The starting design was an antibody Fv directed at sperm-specific class P protein 34 of Rhabditida, lying across the target's strands and an adjoining loop and short helix.

Target sequence: MINVDPPTGNYPATGGNSTHNITSESDSRLAFKVKSSNNEHYRVRPVYGFVDAKGKSKLDINRLPGPPKEDKIVIQYAEVPAEETDPMAPFKAGAQQGEIIVKLIAA

Starting design: VH: EVQLQQSGPELVKPGASVKVSCKASGYRSTIGNIYWVKQNHGESLEWIAYIKSFNGEAFYNQKFQGKATVTLDKSSSTAFMHLNSLTSEDSAVYYCARLIFDGSFWGQGTLVTVSA VL: QAVVTQESALTTSPGETVTLTCRSSTGTITTDYMPNWVQEKPDHLFSGLIGVLNERAPGVPARFSGSLTGDKAVLTITGAQTEDEAIYFCALRTPKFAVFGGGTKLTVL

In silico complex, binder last:
């Protein structure tokens, strides 16, 4: 279980940035993976990462210039052991346990 | 690679109950959120129930309220579906599945045959 | 509860582009319904093809693509192959429920 704050990204169509906190309610350490519905106009950092049990992690989103549009990112997550060093590992194995959607609005 | 392994076929009489299991294996044997699906005679699919792995909260298709009960045991990485008061209309193949952003994973199916 | 409608059957030929559609009785299919596409081949072999945000599953050929067009979800097979003969299901879901379409039987002659 994760939450994202702010829960939406708002940008000028000409470009902009936002920073979001991924907050975990899990008693387990999580890995996460970020996907965008519009890879042409959005860059995310990081694409893969970890969030500690009951912790926070930052997600930066950069909007490139383009036409006004509503898009989304999807953040998938999976429990990982404390010793896991590769945040891609659970996703390569298909072990995703859940996901959350963040709307991206460019006007 | 995560896989879903279902319990074997069941042949039962009308009025009986069955419990179908769905065990996840692979990365840490982690079980995710599980959908239960009935494949009807004409090959149509009906959603039965959905159970969240985080807290065990279950949601049911209204058609299956009172018929199906789903549970999840995180320690064994196994989800269960209990079907009660079986009739010939319950004869079908039952699947567990994970519907995720990269597609879906399906169990192999459990044939339930209700015969007098 | 929503009713999801698909073509019952379609016929195509190898190399042709075929479009399968999926409609909801509740209105326009948006990404909030998280549409998925599933292929069933003989012996009840289910394979997830297209996930949420029209993401193609690992190992699925590039000829399969998903989209939202008008009020519906669409699966397009660009350059159909004989092995694409199968039943294709559209599934819509929210965090609490799922609904399947009746499935489209695709014949490739």
């Amino acid at each position: 279980m994760i939450n994202v704050d702010p829960p939406t990204g708002n940008y000028p169509a000409t470009g902009g940035n936002s920073t979001h906190n991924i907050t975990s309610e899990s008693d387990s350490r999580l890995a996460f993976k970020v996907k965008s519905s519009n890879n042409e106009h959005y860059r995310v950092r990081p694409v893969y990462g970890f969030v500690d049990a009951k912790g926070k992690s930052k997600l930066d989103i950069n909007r490139l210039p383009g036409p006004p549009k509503e898009d989304k990112i999807v953040i998938q997550y999976a429990e990982v052991p404390a010793e896991e060093t590769d945040p891609m590992a659970p996703f390569k194995a298909g072990a995703q346990q859940g996901e959350i959607i963040v709307k991206l609005i460019a006007a | 690679e995560v896989q879903l392994q279902q319990s074997g076929p069941e042949l039962v009489k009308p009025g009986a109950s069955v419990k179908v299991s769905c065990k996840a294996s692979g990365y840490r044997s982690t079980i995710g959120n599980i959908y239960w699906v009935k494949q009807n005679h004409g090959e149509s699919l009906e959603w039965i129930a959905y159970i969240k792995s985080f807290n065990g909260e279950a949601f049911y298709n209204q058609k299956f309220q009172g018929k199906a009960t789903v549970t999840l045991d995180k320690s064994s990485s196994t989800a269960f579906m209990h079907l009660n008061s079986l009739t010939s209309e319950d004869s079908a193949v039952y699947y567990c599945a994970r519907l995720i952003f990269d597609g879906s994973f399906w169990g192999q199916g459990t044939l339930v045959t209700v015969s007098a | 509860q929503a009713v999801v409608t698909q073509e019952s059957a379609l016929t195509t030929s190898p190399g042709e582009t075929v479009t399968l559609t999926c409609r909801s009785s509740t209105g326009t299919i948006t990404t909030d319904y998280m549409p998925n596409w599933v292929q069933e081949k003989p012996d009840h072999l289910f394979s997830g093809l297209i996930g949420v945000l029209n993401e193609r599953a690992p190992g699925v050929p590039a000829r399969f693509s998903g989209s939202l067009t008008g009020d519906k979800a669409v699966l397009t097979i660009t350059g159909a192959q004989t092995e694409d003969e199968a039943i294709y299901f559209c599934a819509l879901r929210t965090p609490k429920f799922a609904v399947f379409g009746g499935g489209t039987k695709l014949t490739v002659l």

All structures and outcomes were computed, so every effect on binding is a prediction. Residues are numbered sequentially along each chain.

Heavy-chain Y27 in CDR-H1 rested on a largely nonpolar target patch formed by V80, P81, A89, P90, A93 and A95. In CDR-H3, heavy-chain F101 lay against target V74, Q76 and E99, while D102 formed salt bridges with target K33 and K35. Light-chain D32, E55 and R93 paired with target K72, K35 and E99, respectively.

The heavy-chain S29Y/D102E variant was predicted to bind more avidly than the starting design and became the baseline. The serine had made no steady contact, whereas Y29 spread over the nonpolar patch, largely taking over from Y27, and hydrogen-bonded to target E84. The longer E102 kept both salt bridges and a hydrogen bond to target Q96, and added another to Q76. Either substitution could have contributed.

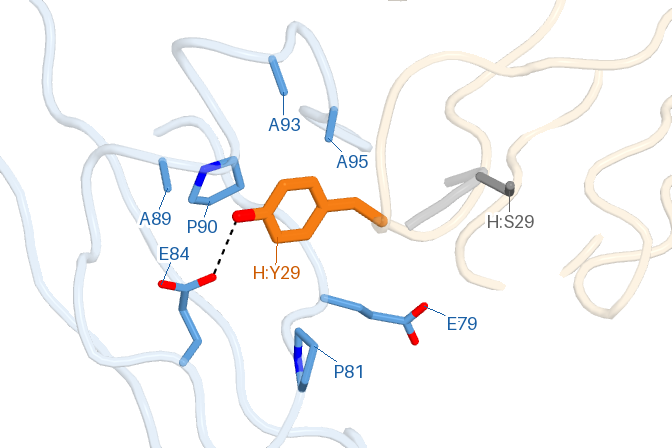
Heavy-chain S29Y near target P81, E84, P90 and A93, with the old binder laid onto the new pose, the old side chain gray, the new one orange and target residues blue. These views use one predicted model apiece and draw its polar contacts as dashes; the text goes by what most predictions agree on, which may be fewer bonds.

Heavy-chain R98Q/F101W with light-chain D32E gave a predicted hit comparable to the baseline, which was retained. In CDR-H3, glutamine lost the arginine's hydrogen bonds to the backbone of target G94 and Q96, and tryptophan stayed on target V74 while trading E99 for K35. In CDR-L1, glutamate preserved the salt bridge to target K72.

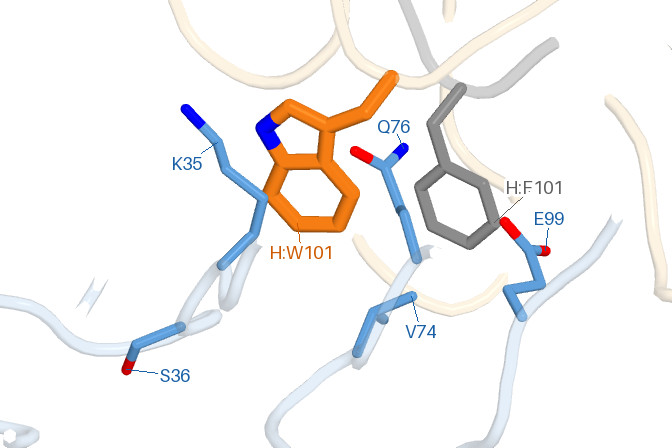
Heavy-chain F101W beside target K35, V74, Q76 and E99.

When heavy-chain Y29F/T30S and light-chain D32E were introduced, the predicted verdict was severe impairment. No reliable pose emerged. Phenylalanine lacked the hydroxyl that had reached target E84, and serine lacked a methyl group at a position that had touched target Q97. Since D32E had appeared in a tolerated design, suspicion fell on the CDR-H1 pair.

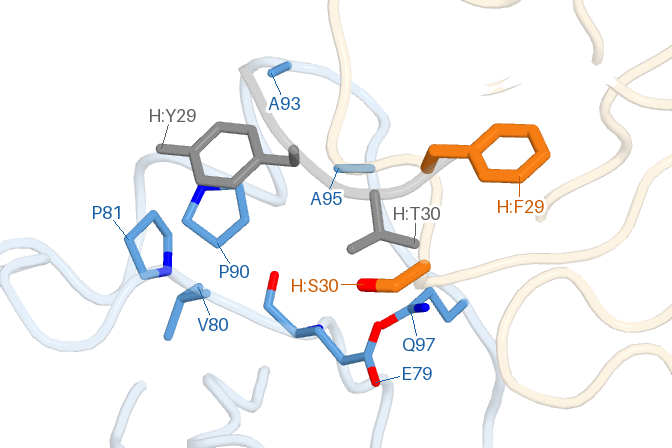
Heavy-chain Y29F/T30S laid onto the earlier pose, near target E79, P81, P90 and Q97.

Heavy-chain R28K produced a binder modelled to be about as tight as the baseline and was not adopted. Lysine kept the salt bridge that arginine made with target E84, suggesting that either cation could serve.

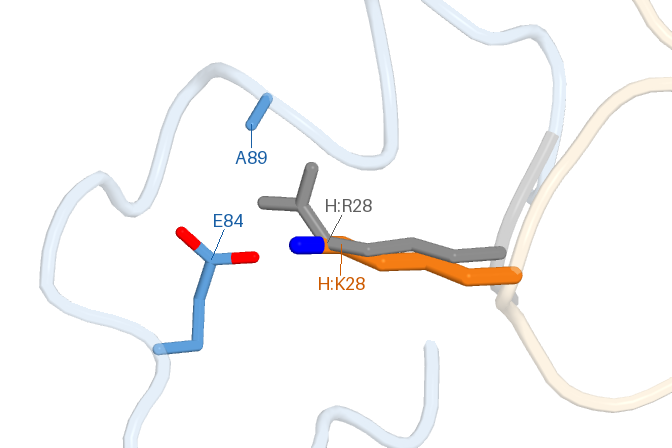
Heavy-chain R28K beside target E84 and A89.

The variant combining heavy-chain R28E and light-chain R93E was expected to bind less avidly than the baseline. Both charge reversals removed salt bridges: heavy-chain E28 lost touch with target E84, and light-chain E93, in CDR-L3, sat close to the like charge of target E99. These acidic partners offered a plausible explanation, although the two effects were not separated.

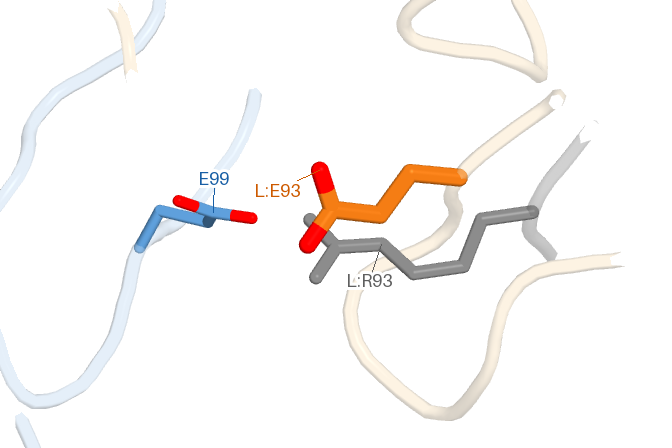
Light-chain R93E beside target E99.

Heavy-chain Y27L/T30D/S53Y yielded a far weaker predicted hit, with no dependable pose. Y27 had covered target A93 and A95, T30 had hydrogen-bonded to target E79, and S53 in CDR-H2 to target Q97. An aspartate beside E79 might have been repelled, and a tyrosine might have crowded the serine's site.

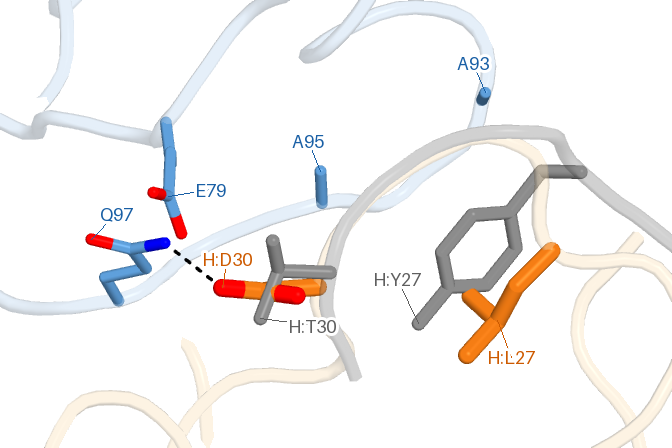
Heavy-chain T30D and Y27L near target E79, A93, A95 and Q97.

With heavy-chain S53H/E102M, the computed verdict was again a large impairment. The complex could not be placed with confidence. Methionine could not reproduce the glutamate's salt bridges to target K33 and K35, and histidine put a ring where the small serine had bonded to target Q97. Either might have been responsible.

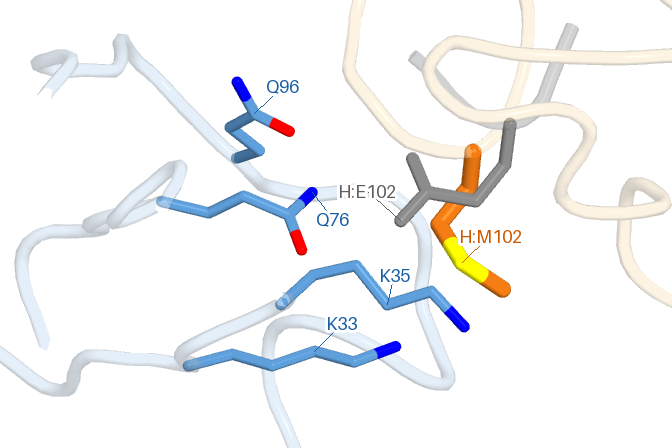
Heavy-chain E102M near target K33, K35, Q76 and Q96.

Heavy-chain F101T gave a binder predicted to be much tighter, and it became the baseline. Phenylalanine had only rested against target V74 and E99. Threonine touched target K35 and Q76 and hydrogen-bonded to Q96 and E99 through both side chain and backbone. A smaller residue apparently let CDR-H3 settle against this polar surface, and light-chain L53 now also reached V74.

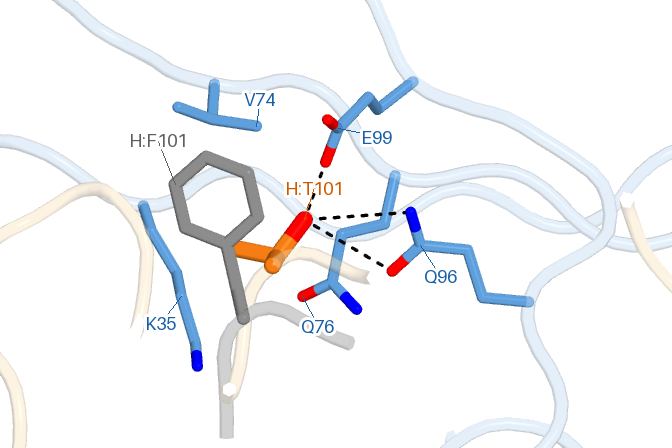
Heavy-chain F101T among target K35, V74, Q76, Q96 and E99.

The heavy-chain I100Q/T101H variant was predicted to bind far less avidly than this baseline. Glutamine kept the contact with target Q96 and added G94, but histidine lost the threonine's hydrogen bonds, and neighbouring heavy-chain E102 lost its salt bridge to target K35. The result was consistent with a cost for restoring a ring at 101, though I100Q may have shared in it.

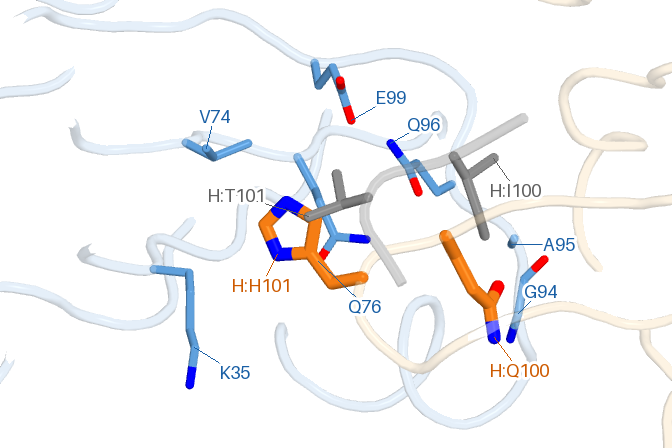
Heavy-chain T101H and I100Q near target K35, G94, Q96 and E99.

Heavy-chain Y27W made a comparable hit in the models, leaving the baseline unchanged. Both aromatic residues touched only target A95, so the larger ring found no new partner.

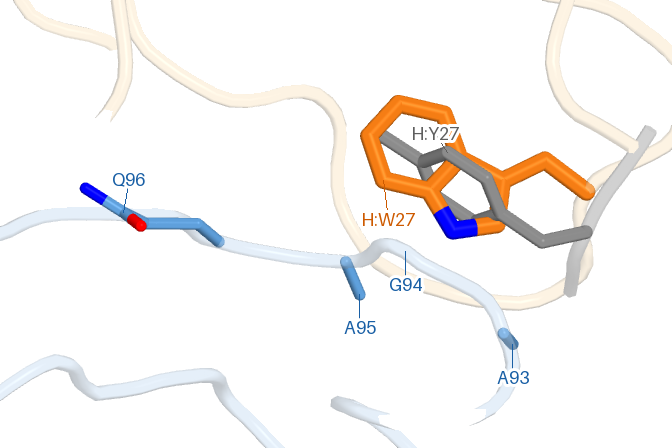
Heavy-chain Y27W near target A93, G94 and A95.

On introducing heavy-chain Y29R/T101A, the expected effect on binding was impairment. Arginine retained only target A95 from the tyrosine's patch, giving up V80, P90 and A93, which probably suited a ring better than a flexible, charged chain. Alanine kept the backbone hydrogen bond to target E99 but lost the threonine's others.

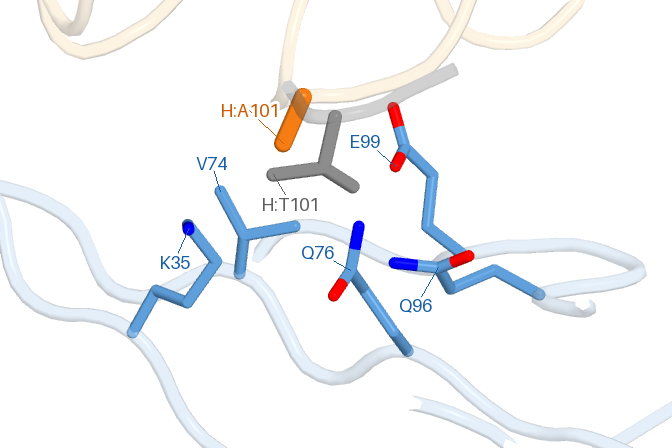
Heavy-chain T101A near target K35, V74, Q96 and E99.

Heavy-chain F54L/T101G with light-chain P95N produced a tighter predicted binder, and all three substitutions were carried forward. In CDR-H2, the phenylalanine had lain on target M1, E25 and S26, whereas leucine sat against target L30, Y77 and E79. Glycine retained only the backbone bond to target E99. In CDR-L3, where proline had made no steady contact, asparagine touched target I100 and I101 and hydrogen-bonded to the I101 backbone. Heavy-chain N33 also gained contacts with target Y77 and Q97. The benefit could not be assigned to one substitution.

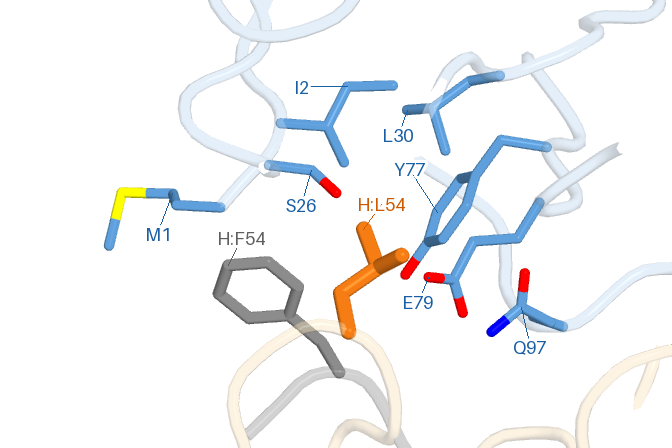
Heavy-chain F54L near target M1, S26, L30, Y77 and E79.

The variant with heavy-chain N55E and light-chain T30L was modelled as binding less avidly than the new baseline. In CDR-H2, the asparagine had only grazed target M1, while glutamate hydrogen-bonded to target Y77, a bond that heavy-chain N33 lost. In CDR-L1, leucine kept the threonine's backbone bond to target K72.

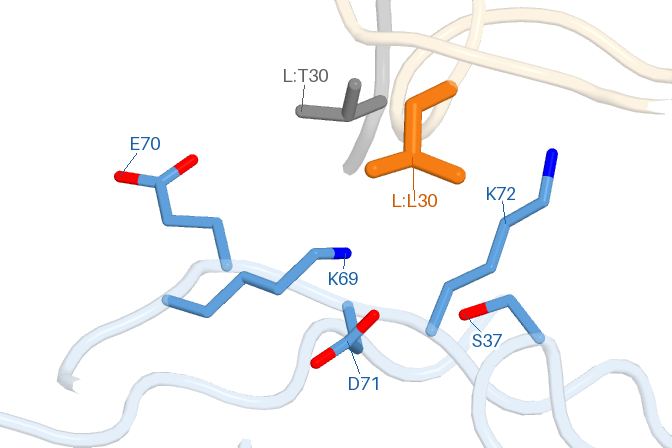
Light-chain T30L near target E70, D71 and K72.

Heavy-chain N55E/G101T was a comparable predicted hit and was not retained. Glutamate lay against target M1, and threonine recovered its hydrogen bonds to target Q96 and E99, while heavy-chain N33 lost contacts with target Y77 and Q97. In this setting, either small residue appeared acceptable at 101.

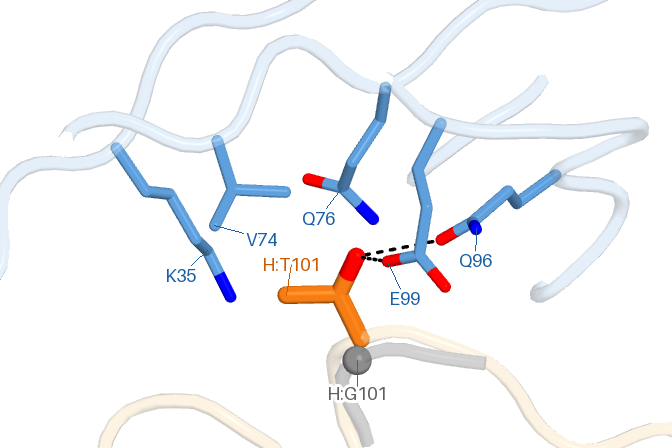
Heavy-chain G101T near target Q76, Q96 and E99.

When light-chain T30L was introduced alone, the computed verdict was impairment. Its backbone bond to target K72 persisted, so the local contacts did not explain the result. Farther away, heavy-chain T30 and N33 lost interactions with target Q97, and N33 with Y77, hinting at a shifted pose.

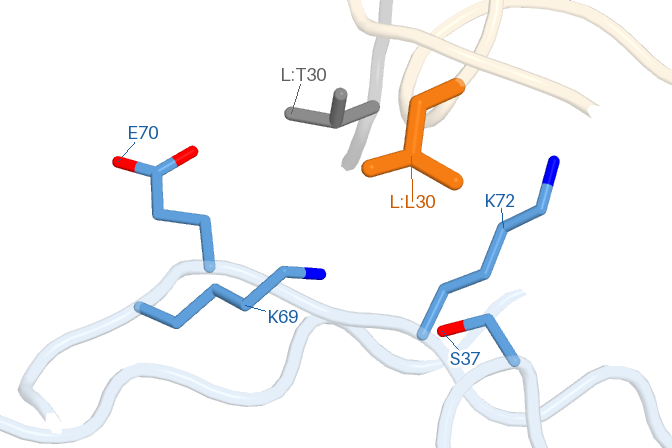
Light-chain T30L near target S37, K69, E70 and K72.

Heavy-chain N55E/E57K with light-chain T30L gave a binder predicted to be looser than the baseline. Heavy-chain E55 touched target M1, while K57 lost even the glutamate's glancing contact with it. The bond to target K72 survived, but the same Q97 and Y77 interactions disappeared, and T30L alone could have accounted for the decline.

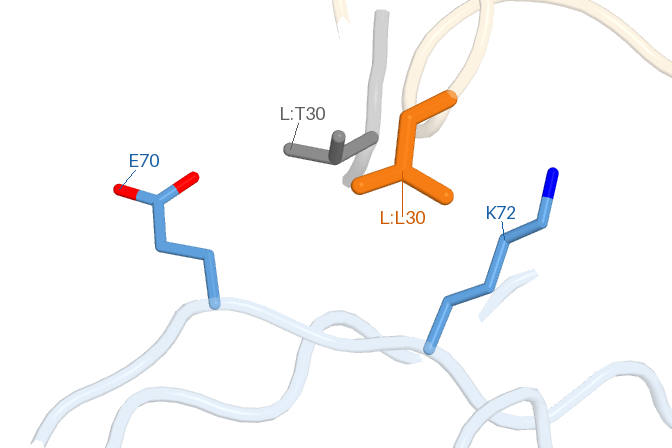
Light-chain T30L beside target E70 and K72.

The variant with heavy-chain Y29S and light-chain N95Q/K96S was expected to bind far less avidly than the baseline. Serine gave up the tyrosine's contacts with target P90, A93 and A95. Glutamine left target I100 and I101 and bonded to the E99 backbone instead, while neither residue at light-chain 96 made steady contact. The first two substitutions therefore seemed the likelier causes.

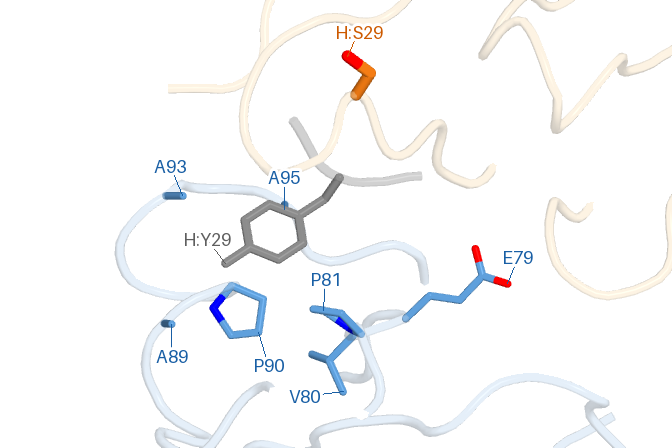
Heavy-chain Y29S near target P81, P90, A93 and A95.

The best design overall carried heavy-chain S29Y/F54L/F101G/D102E and light-chain P95N. It had a confidently modelled interface and was predicted to bind far better than the starting design.

Final design: VH: EVQLQQSGPELVKPGASVKVSCKASGYRYTIGNIYWVKQNHGESLEWIAYIKSLNGEAFYNQKFQGKATVTLDKSSSTAFMHLNSLTSEDSAVYYCARLIGEGSFWGQGTLVTVSA VL: QAVVTQESALTTSPGETVTLTCRSSTGTITTDYMPNWVQEKPDHLFSGLIGVLNERAPGVPARFSGSLTGDKAVLTITGAQTEDEAIYFCALRTNKFAVFGGGTKLTVL

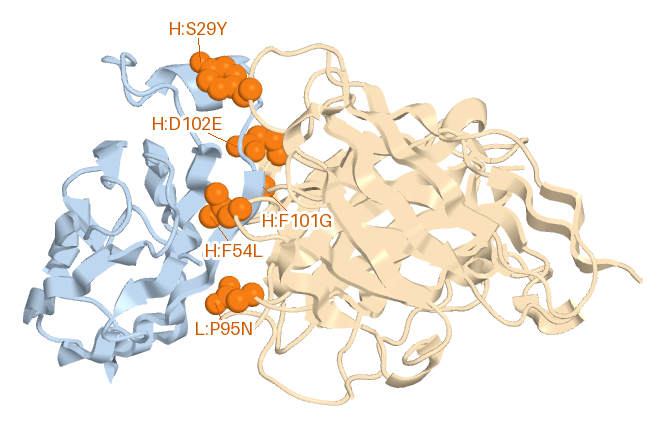
The final complex, with the target pale blue, the binder pale orange and side chains that differ from the start as orange spheres.

For this target, the predictions favored tyrosine at heavy-chain 29 over target P90, A93 and A95, and a small residue, threonine or glycine, at heavy-chain 101 with its backbone bonded to target E99. The preferred design also placed leucine at heavy-chain 54 against target L30 and Y77, and asparagine at light-chain 95 beside target I101. Small polar residues at heavy-chain 30, 33 and 53 surrounded target Q97. Complementary charges completed the interface: heavy-chain E102 and light-chain E55 met target K35, light-chain D32 met target K103, heavy-chain K74 met target E79, and light-chain R93 met target E99.

The predictions argued against leucine at light-chain 30 and against rings at heavy-chain 101. On the less direct evidence of combined substitutions, they also disfavored replacing heavy-chain Y29, enlarging heavy-chain S53, removing the charge at heavy-chain 102, and placing acids opposite target E79, E84 or E99.